# Mutating an antibody Fv against Stage III sporulation protein D

The antibody covered a mostly helical surface of Stage III sporulation protein D from Eubacteriales, where acidic side chains lay among tyrosines, alanines and other nonpolar residues.

Target sequence: MKESIKERVYQIAAYITESGATVRAAARVFDVSKSTVHSDMTVRLPLLDKGSARVVKAILNKNREERHIRGGESTKKKYGKMR

Starting Fv: VH: EVQLQQSGPELVKPGASVKMSCKASGYTFTIDFAHWVKQKPGQGLEWIGYIKVKTGYTKYNEKFKGKATLTSDKSSSTAYMELSSLTSEDSAVYYCARGSSMAYWGQGTLVTVSA VL: DIVMTQSPATLSVTPGDRVSLSCRASQSVSSNLHWYRQKSHESPRLLIKYASESASGIPSRFSGSGSGSDFTLSINSVEPEDVGVYYCQNGRAYPLTFGSGTKLEIK

Backbone model:
């Protein structure tokens, strides 16, 4: 794994664990695609630090559940407001 | 509450080495970056490097490779920095800062190198 | 190395003034840019992280904006306690680098 990728993975993981950030928020902050953040956290991070990977996974699962509770994406777009 | 306690001031001779510490209490980070920052009197801030306290992984500013050595003791949440082959250019306050955005800072360790 | 250029070097203001401090990076840092204040004889204190996110316990009069290579720290009503040196910091690329600082003084 390239050193620059390892550094990015650690930076994103620290951001998520310190703030509870979503994949989308991290993608904006680090100027990478959401798929890159997802791969960094689910594939690359476990290769570097399994303990941190478990914590990040828990945060991302919680964020996914909270999005589900707040209603569907299409409903939010249709009304232009949060449910 | 998070507290960072750094070791006390050092008065040392040229050519010697000094080892300083930075202990965190009250909170732990999942990825525990411990950064070290140099500030010469009346001057700005210069990043030396970091250590991830739990794993021992280090990253150095190339300018400080060979000058600074970073180590850690994860059981006590303590980061260490050793400065070697000291010269008058090494006289400064050395801060530790924890977190990826350096949200927490120690009080600084003053190092004075005097013949 | 990413060079962080801050302006002005010194800013003298009256309490209540709205001020803006500029920070320019020699290369893009995206939003991985942080702001600190250092009062005389104290450690730096994080004010704004990731360009626009307020750090814990920081008064709402402080705000950050910008992305890429041009950033601004705004203080919408300066108070006497805001005296100090303000630093911006590249957090994106190693080595991490700080600007030379803007000294804020009260008239």

All structures and binding changes here were computed, not measured. Each candidate was built on the template, the best design up to that point. Numbering is sequential along each chain and follows no antibody scheme.

## Heavy-chain I31F + K59G

What I31F + K59G did to predicted binding was weaken it greatly. In CDR-H1, F31 kept the isoleucine's contacts with target A13, A14 and S52 and added Y10. In CDR-H2, glycine gave up the lysine's salt bridge to target E7. The bulkier ring or the missing lysine could have been responsible, and the starting Fv remained the template.

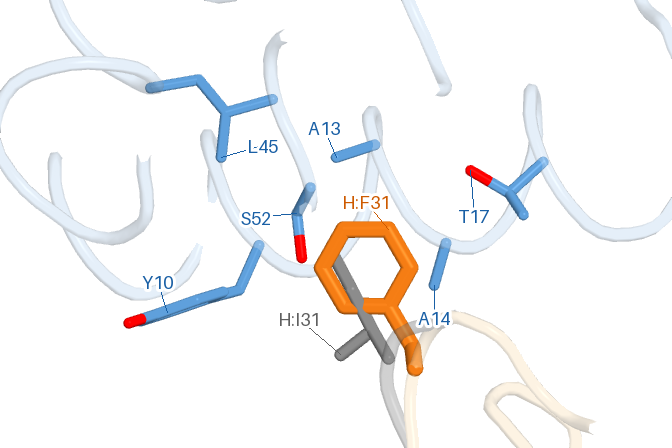
Heavy-chain I31F, with the old side chain gray, the new one orange, and target Y10, A13, A14 and S52 among the blue residues. The close-ups each come from a single predicted structure, whose polar contacts are dashed; the text follows the consensus of the predictions, so the two can differ.

## Light-chain N32Y + R92Y

N32Y + R92Y appeared highly detrimental to modelled binding. N32 in CDR-L1 had grazed target Q11, V29 and F30, while R92 in CDR-L3 had brushed target Q11, F30 and D31. The rings may have been too large for this space, but the mutant could not be placed reliably.

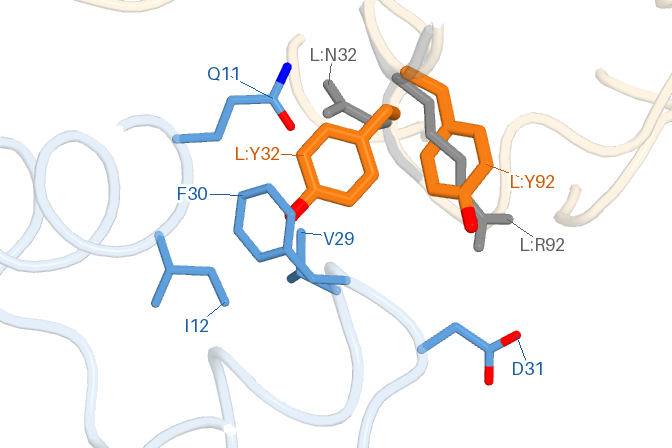
Light-chain N32Y + R92Y, laid onto the template's pose beside target Q11, V29, F30 and D31.

## Heavy-chain G99T + light-chain Y50R

The predicted effect of G99T + Y50R on binding was strongly unfavorable. Y50 in CDR-L2 had rested against target Y15 and V29, and G99 in CDR-H3 had only skimmed target E18. No dependable pose emerged, so the cost of losing the aromatic packing could only be inferred.

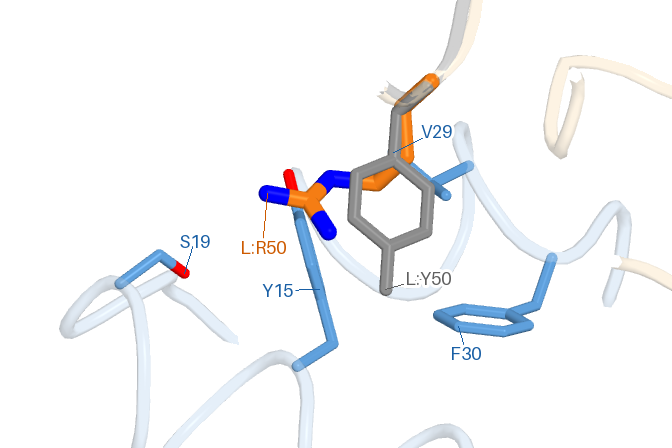
Light-chain Y50R, laid onto the template's pose beside target Y15, S19, V29 and F30.

## Heavy-chain K59S + light-chain Y50H + G91F + Y94F

This mutant was expected to bind far less avidly than the template. Every mutated residue had engaged the target: heavy-chain K59 at E7, light-chain Y50 at Y15 and V29, and light-chain G91 and Y94 through hydrogen bonds to Q11. Phenylalanine lacks the hydroxyl Y94 had offered, but the pose was uncertain and no mutation could be singled out.

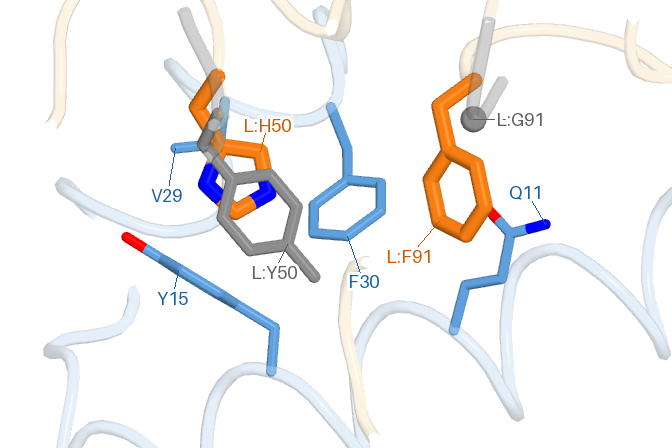
Light-chain Y50H + G91F with target Q11, Y15, V29 and F30.

## Light-chain S30L

S30L weakened predicted binding. The CDR-L1 serine had lain at the fringe of target V29, F30 and D31, and leucine packed against the last two. Elsewhere, light-chain K49 gained a salt bridge to target E18, while heavy-chain S100 lost its backbone hydrogen bond to that glutamate. Extra packing at the edge may have disturbed the center.

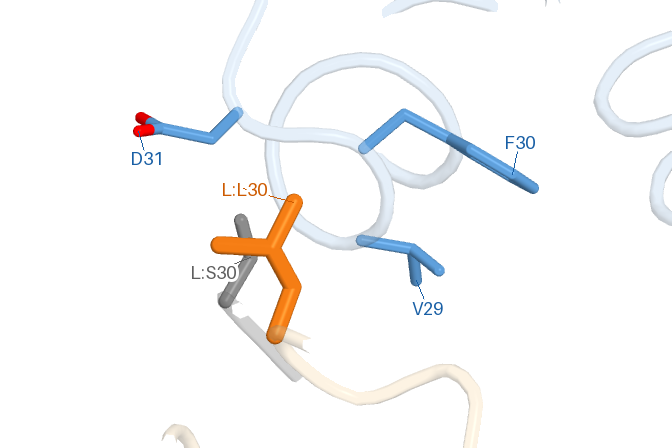
Light-chain S30L with target V29, F30 and D31.

## Light-chain R92E

R92E appeared very harmful to computed binding. The arginine had made only glancing contact with target Q11, F30 and D31, yet this mutation alone left no reliable pose. A plausible cause was repulsion between the new glutamate and target D31, since charges act even without close packing.

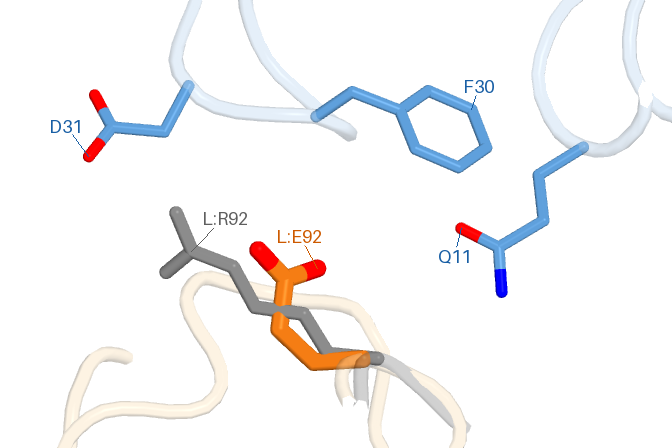
Light-chain R92E, laid onto the template's pose beside target Q11, F30 and D31.

## Heavy-chain S100T

The predicted effect of S100T on binding was favorable. The CDR-H3 serine had hydrogen-bonded to target E18 through its backbone and side chain. Threonine kept the backbone bond and packed against target A14 and E18, suggesting that its added methyl group was worth more than the side-chain bond. This candidate became the template.

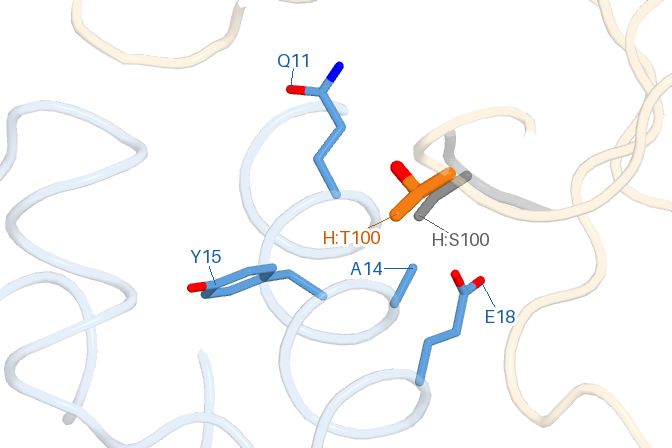
Heavy-chain S100T with target Q11, A14, Y15 and E18.

## Heavy-chain K59R + S101N

The K59R + S101N mutant was expected to bind much less avidly than the template. Arginine preserved the salt bridge to target E7 and packed against it. In CDR-H3, N101 lost the serine's faint contact with target E18, and heavy-chain I31 came away from target Y10. These modest changes did not explain so large a drop.

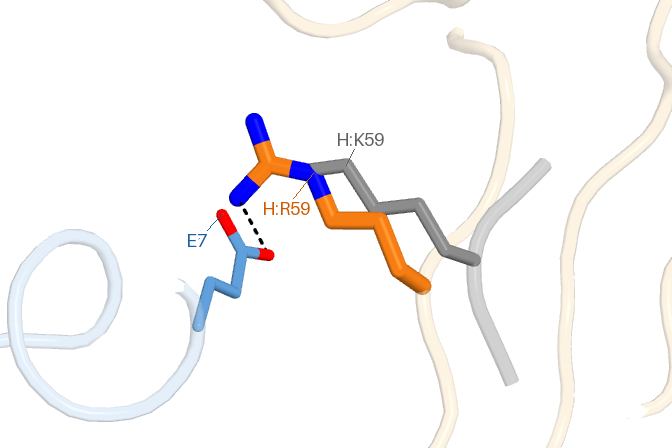
Heavy-chain K59R with target E7.

## Light-chain S31A + Y50E

What S31A + Y50E did to modelled binding was weaken it sharply. Alanine loosened the serine's contact with target V29. E50 still lay against target Y15 and V29, but a carboxylate is costly to strip of water and probably suited this largely nonpolar patch less than a ring did.

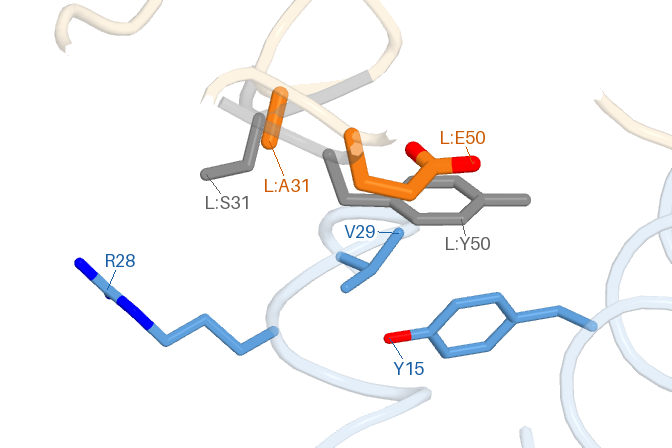
Light-chain S31A + Y50E with target Y15, R28 and V29.

## Light-chain E53D + R92L

E53D + R92L appeared strongly detrimental to predicted binding. In CDR-L2, the shorter aspartate lost the hydrogen bond to target Y15. R92, salt-bridged to target D31 in this template, gave way to a leucine against target F30. Heavy-chain T100 also lost its backbone bond to target E18, and new contacts elsewhere apparently did not compensate.

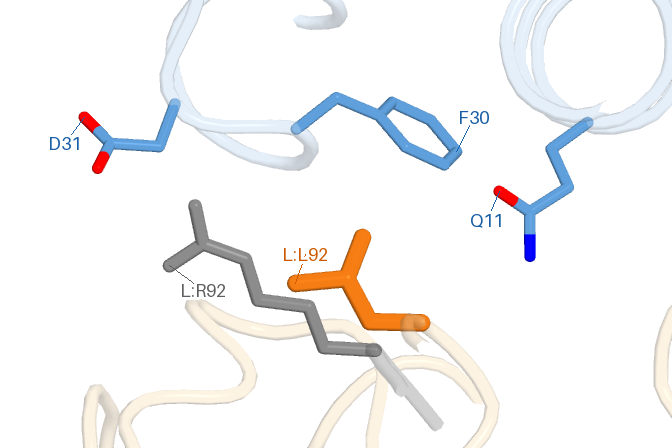
Light-chain R92L with target Q11, F30 and D31.

## Heavy-chain F29Y + T30Y + I31R + F33M

The computed effect of these CDR-H1 mutations on binding was highly unfavorable. T30 had fitted against target T17, S52 and V55, while I31 and F33 together had covered target Y10, A13 and A14. Added bulk and charge may have spoiled that fit, though there was no trustworthy pose to confirm it.

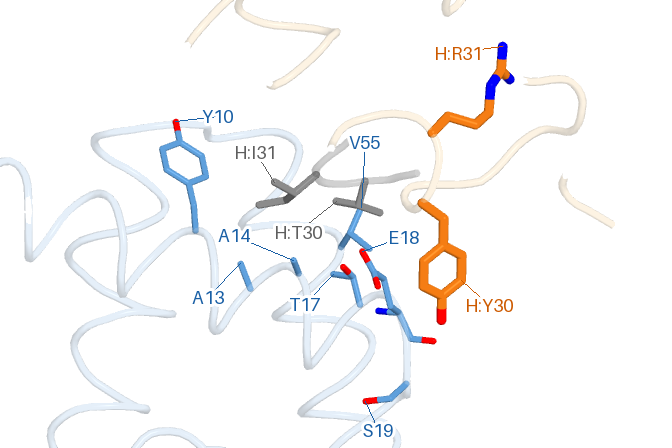
Heavy-chain T30Y + I31R, laid onto the template's pose beside target Y10, A13, A14, T17 and V55.

## Heavy-chain F33Y + light-chain S31R

The F33Y + S31R mutant was expected to bind more avidly than the template. F33 had packed against target Y10 and A14. Tyrosine kept the A14 contact and hydrogen-bonded to target E7, which also gained bonds from heavy-chain Y50 and K52 and light-chain Y94 while losing its salt bridge to heavy-chain K59.

Light-chain residue 31 moved from target V29 to R28, despite the like charges. The reorganized bonding around target E7 may have outweighed that repulsion, but neither mutation was tested alone. Both entered the template.

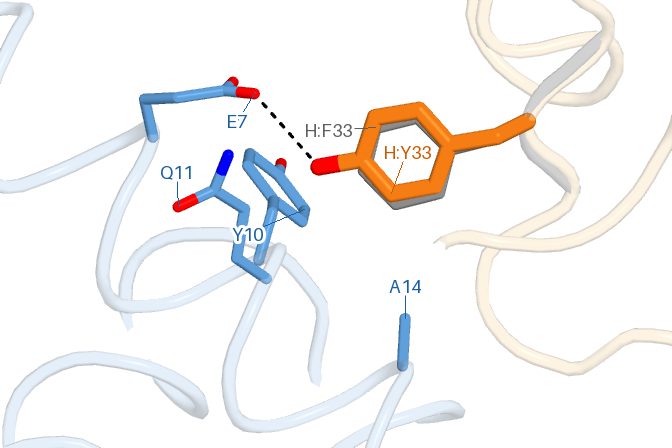
Heavy-chain F33Y with target E7, Y10, Q11 and A14.

## Heavy-chain K52L + T100H + light-chain R31D + Y94N

These mutations greatly weakened predicted binding. The pose shifted, taking heavy-chain residue 52 from target E7 and Y10 to V29 and F30, and residue 100 from target A14 and E18 to E7. Light-chain D31 bonded to target Y10, and N94 lost the tyrosine's bonds to target E7 and Q11. So broad a rearrangement obscured each mutation's part.

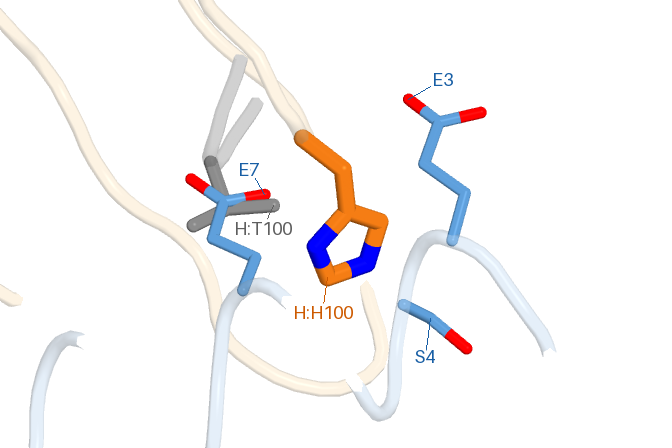
Heavy-chain T100H with target E3, S4 and E7, the template laid onto the candidate's pose.

## Heavy-chain I31S + Y33F + K52L + light-chain R31D

This combination appeared severely detrimental to modelled binding. Heavy-chain S31 lost the isoleucine's packing against target Y10, A13 and A14, and in a different pose F33 and L52 met target F30. Light-chain residue 31 left target R28 for K6 and Y10. Both repositioned candidates shared K52L + R31D, but neither isolated the cause.

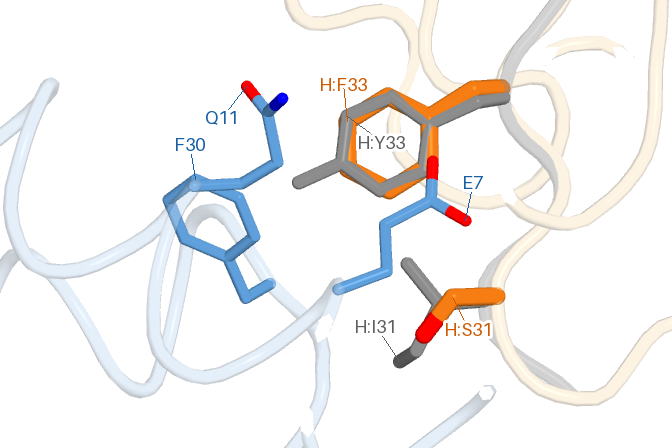
Heavy-chain I31S + Y33F with target E7, Q11 and F30, the template laid onto the candidate's pose.

## Heavy-chain K52L + T58I + light-chain S30A + A93L

The predicted effect of this set on binding was favorable. In CDR-H2, L52 gave up the lysine's salt bridge to target E7 but stayed against Y10. Heavy-chain Y33 traded its bond to target E7 for one to the Q11 backbone and also packed against Y10, while heavy-chain F29 settled against target E18.

Heavy-chain I58 and light-chain L93 made no lasting target contact, and light-chain A30 remained peripheral. A more nonpolar setting for target Y10 may have helped, though credit could not be divided. All four mutations joined the template, so K52L had not in itself doomed the earlier candidates.

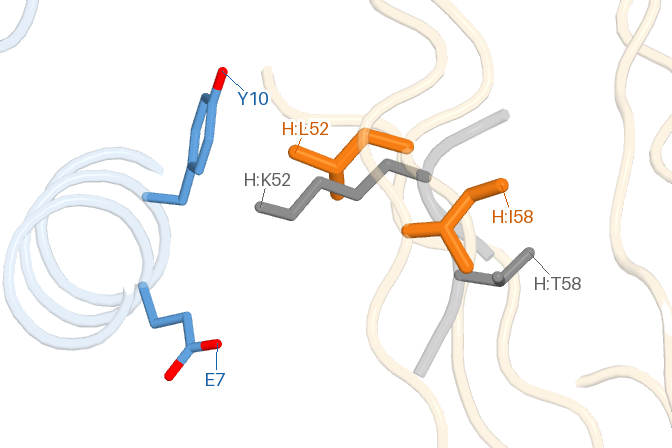
Heavy-chain K52L + T58I with target E7 and Y10.

## Heavy-chain L52G + T55D + Y57F + light-chain N32H

This mutant was expected to bind far less avidly than the template. Glycine removed the leucine's packing against target Y10, and F57, lacking a hydroxyl, lost the hydrogen bonds to target E3 and E7. Residue 55 moved from target D49 to Y10. Light-chain H32 gained a bond to the target V29 backbone, apparently too little to offset the CDR-H2 losses.

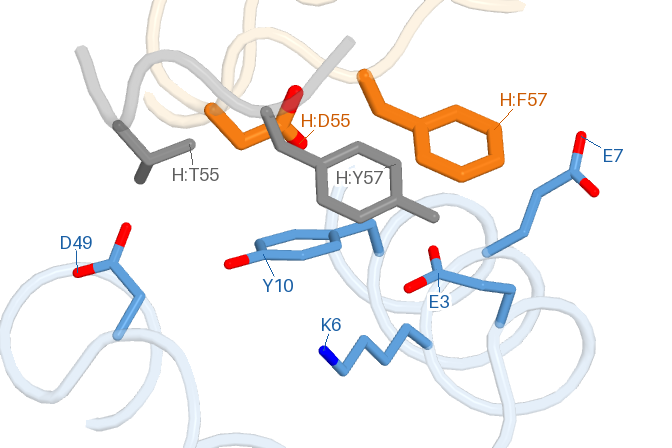
Heavy-chain T55D + Y57F with target E3, K6, E7, Y10 and D49.

## Light-chain N32K + E53F

N32K + E53F weakened computed binding. Lysine turned the asparagine's faint contacts into a hydrogen bond to target Q11 and packing against F30. However, F53 lost the glutamate's bond to target Y15, and light-chain R31 lost its backbone bond to target V29. Those losses may have outweighed the gains.

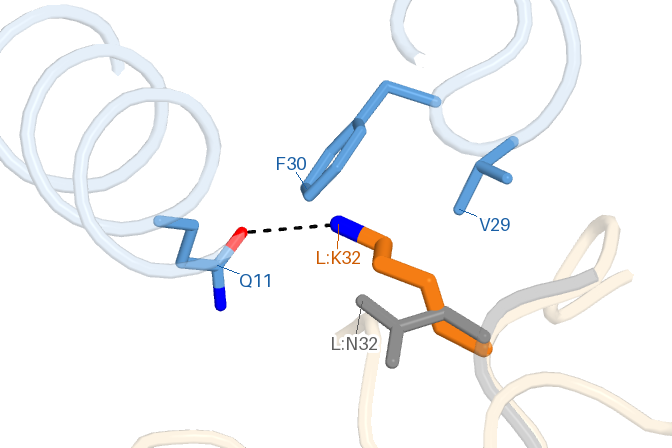
Light-chain N32K with target Q11, V29 and F30.

## Heavy-chain T55N + Y57W + light-chain A30P + R92I

These mutations appeared detrimental to predicted binding. Heavy-chain N55 hydrogen-bonded to target Y10, but W57 kept only the tyrosine's contact with target K6, losing the bonds to E3 and E7. Light-chain P30 and I92 packed against target F30, whose backbone lost its bond to the arginine. The new contacts seemed a poor exchange, and the template stood.

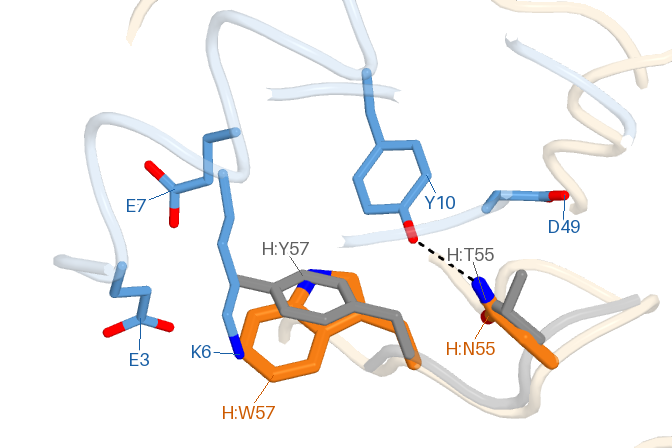
Heavy-chain T55N + Y57W with target E3, K6, E7, Y10 and D49.

## The resulting design

The best design carried heavy-chain F33Y + K52L + T58I + S100T and light-chain S30A + S31R + A93L. It was predicted to bind far better than the starting Fv, with a confidently modelled interface.

Final Fv: VH: EVQLQQSGPELVKPGASVKMSCKASGYTFTIDYAHWVKQKPGQGLEWIGYILVKTGYIKYNEKFKGKATLTSDKSSSTAYMELSSLTSEDSAVYYCARGTSMAYWGQGTLVTVSA VL: DIVMTQSPATLSVTPGDRVSLSCRASQSVARNLHWYRQKSHESPRLLIKYASESASGIPSRFSGSGSGSDFTLSINSVEPEDVGVYYCQNGRLYPLTFGSGTKLEIK

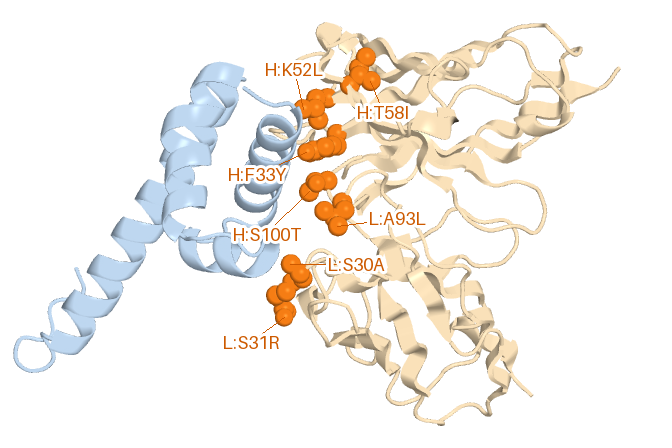
The whole final complex, with the target pale blue, the Fv pale orange and the mutated side chains as orange spheres.

## What this target wants from a binder

In the heavy chain, the predictions favored threonine at 100 against target A14 and E18, the only gain traced to a single mutation. They also favored compact T30 beside target T17, and I31, Y33 and L52 packed around target Y10. Heavy-chain Y57 and K59 supplied a hydroxyl and a positive charge for the acidic patch at target E3 and E7.

In the light chain, they favored aromatic Y50 against target Y15 and V29, E53 long enough to bond to target Y15, and G91 and Y94 bonded to target Q11. Near the target's V29 to D31 stretch, they preferred a small light-chain residue at 30 and arginines at 31 and 92. Most of these preferences came from combined mutations and remained tentative.

The predictions argued most directly against glutamate at light-chain 92 and leucine at light-chain 30. Less directly, they argued against charge at light-chain 50, aspartate at light-chain 31 and removal of the heavy-chain Y57 hydroxyl. Extra packing against target F30 repeatedly appeared without improving predicted binding.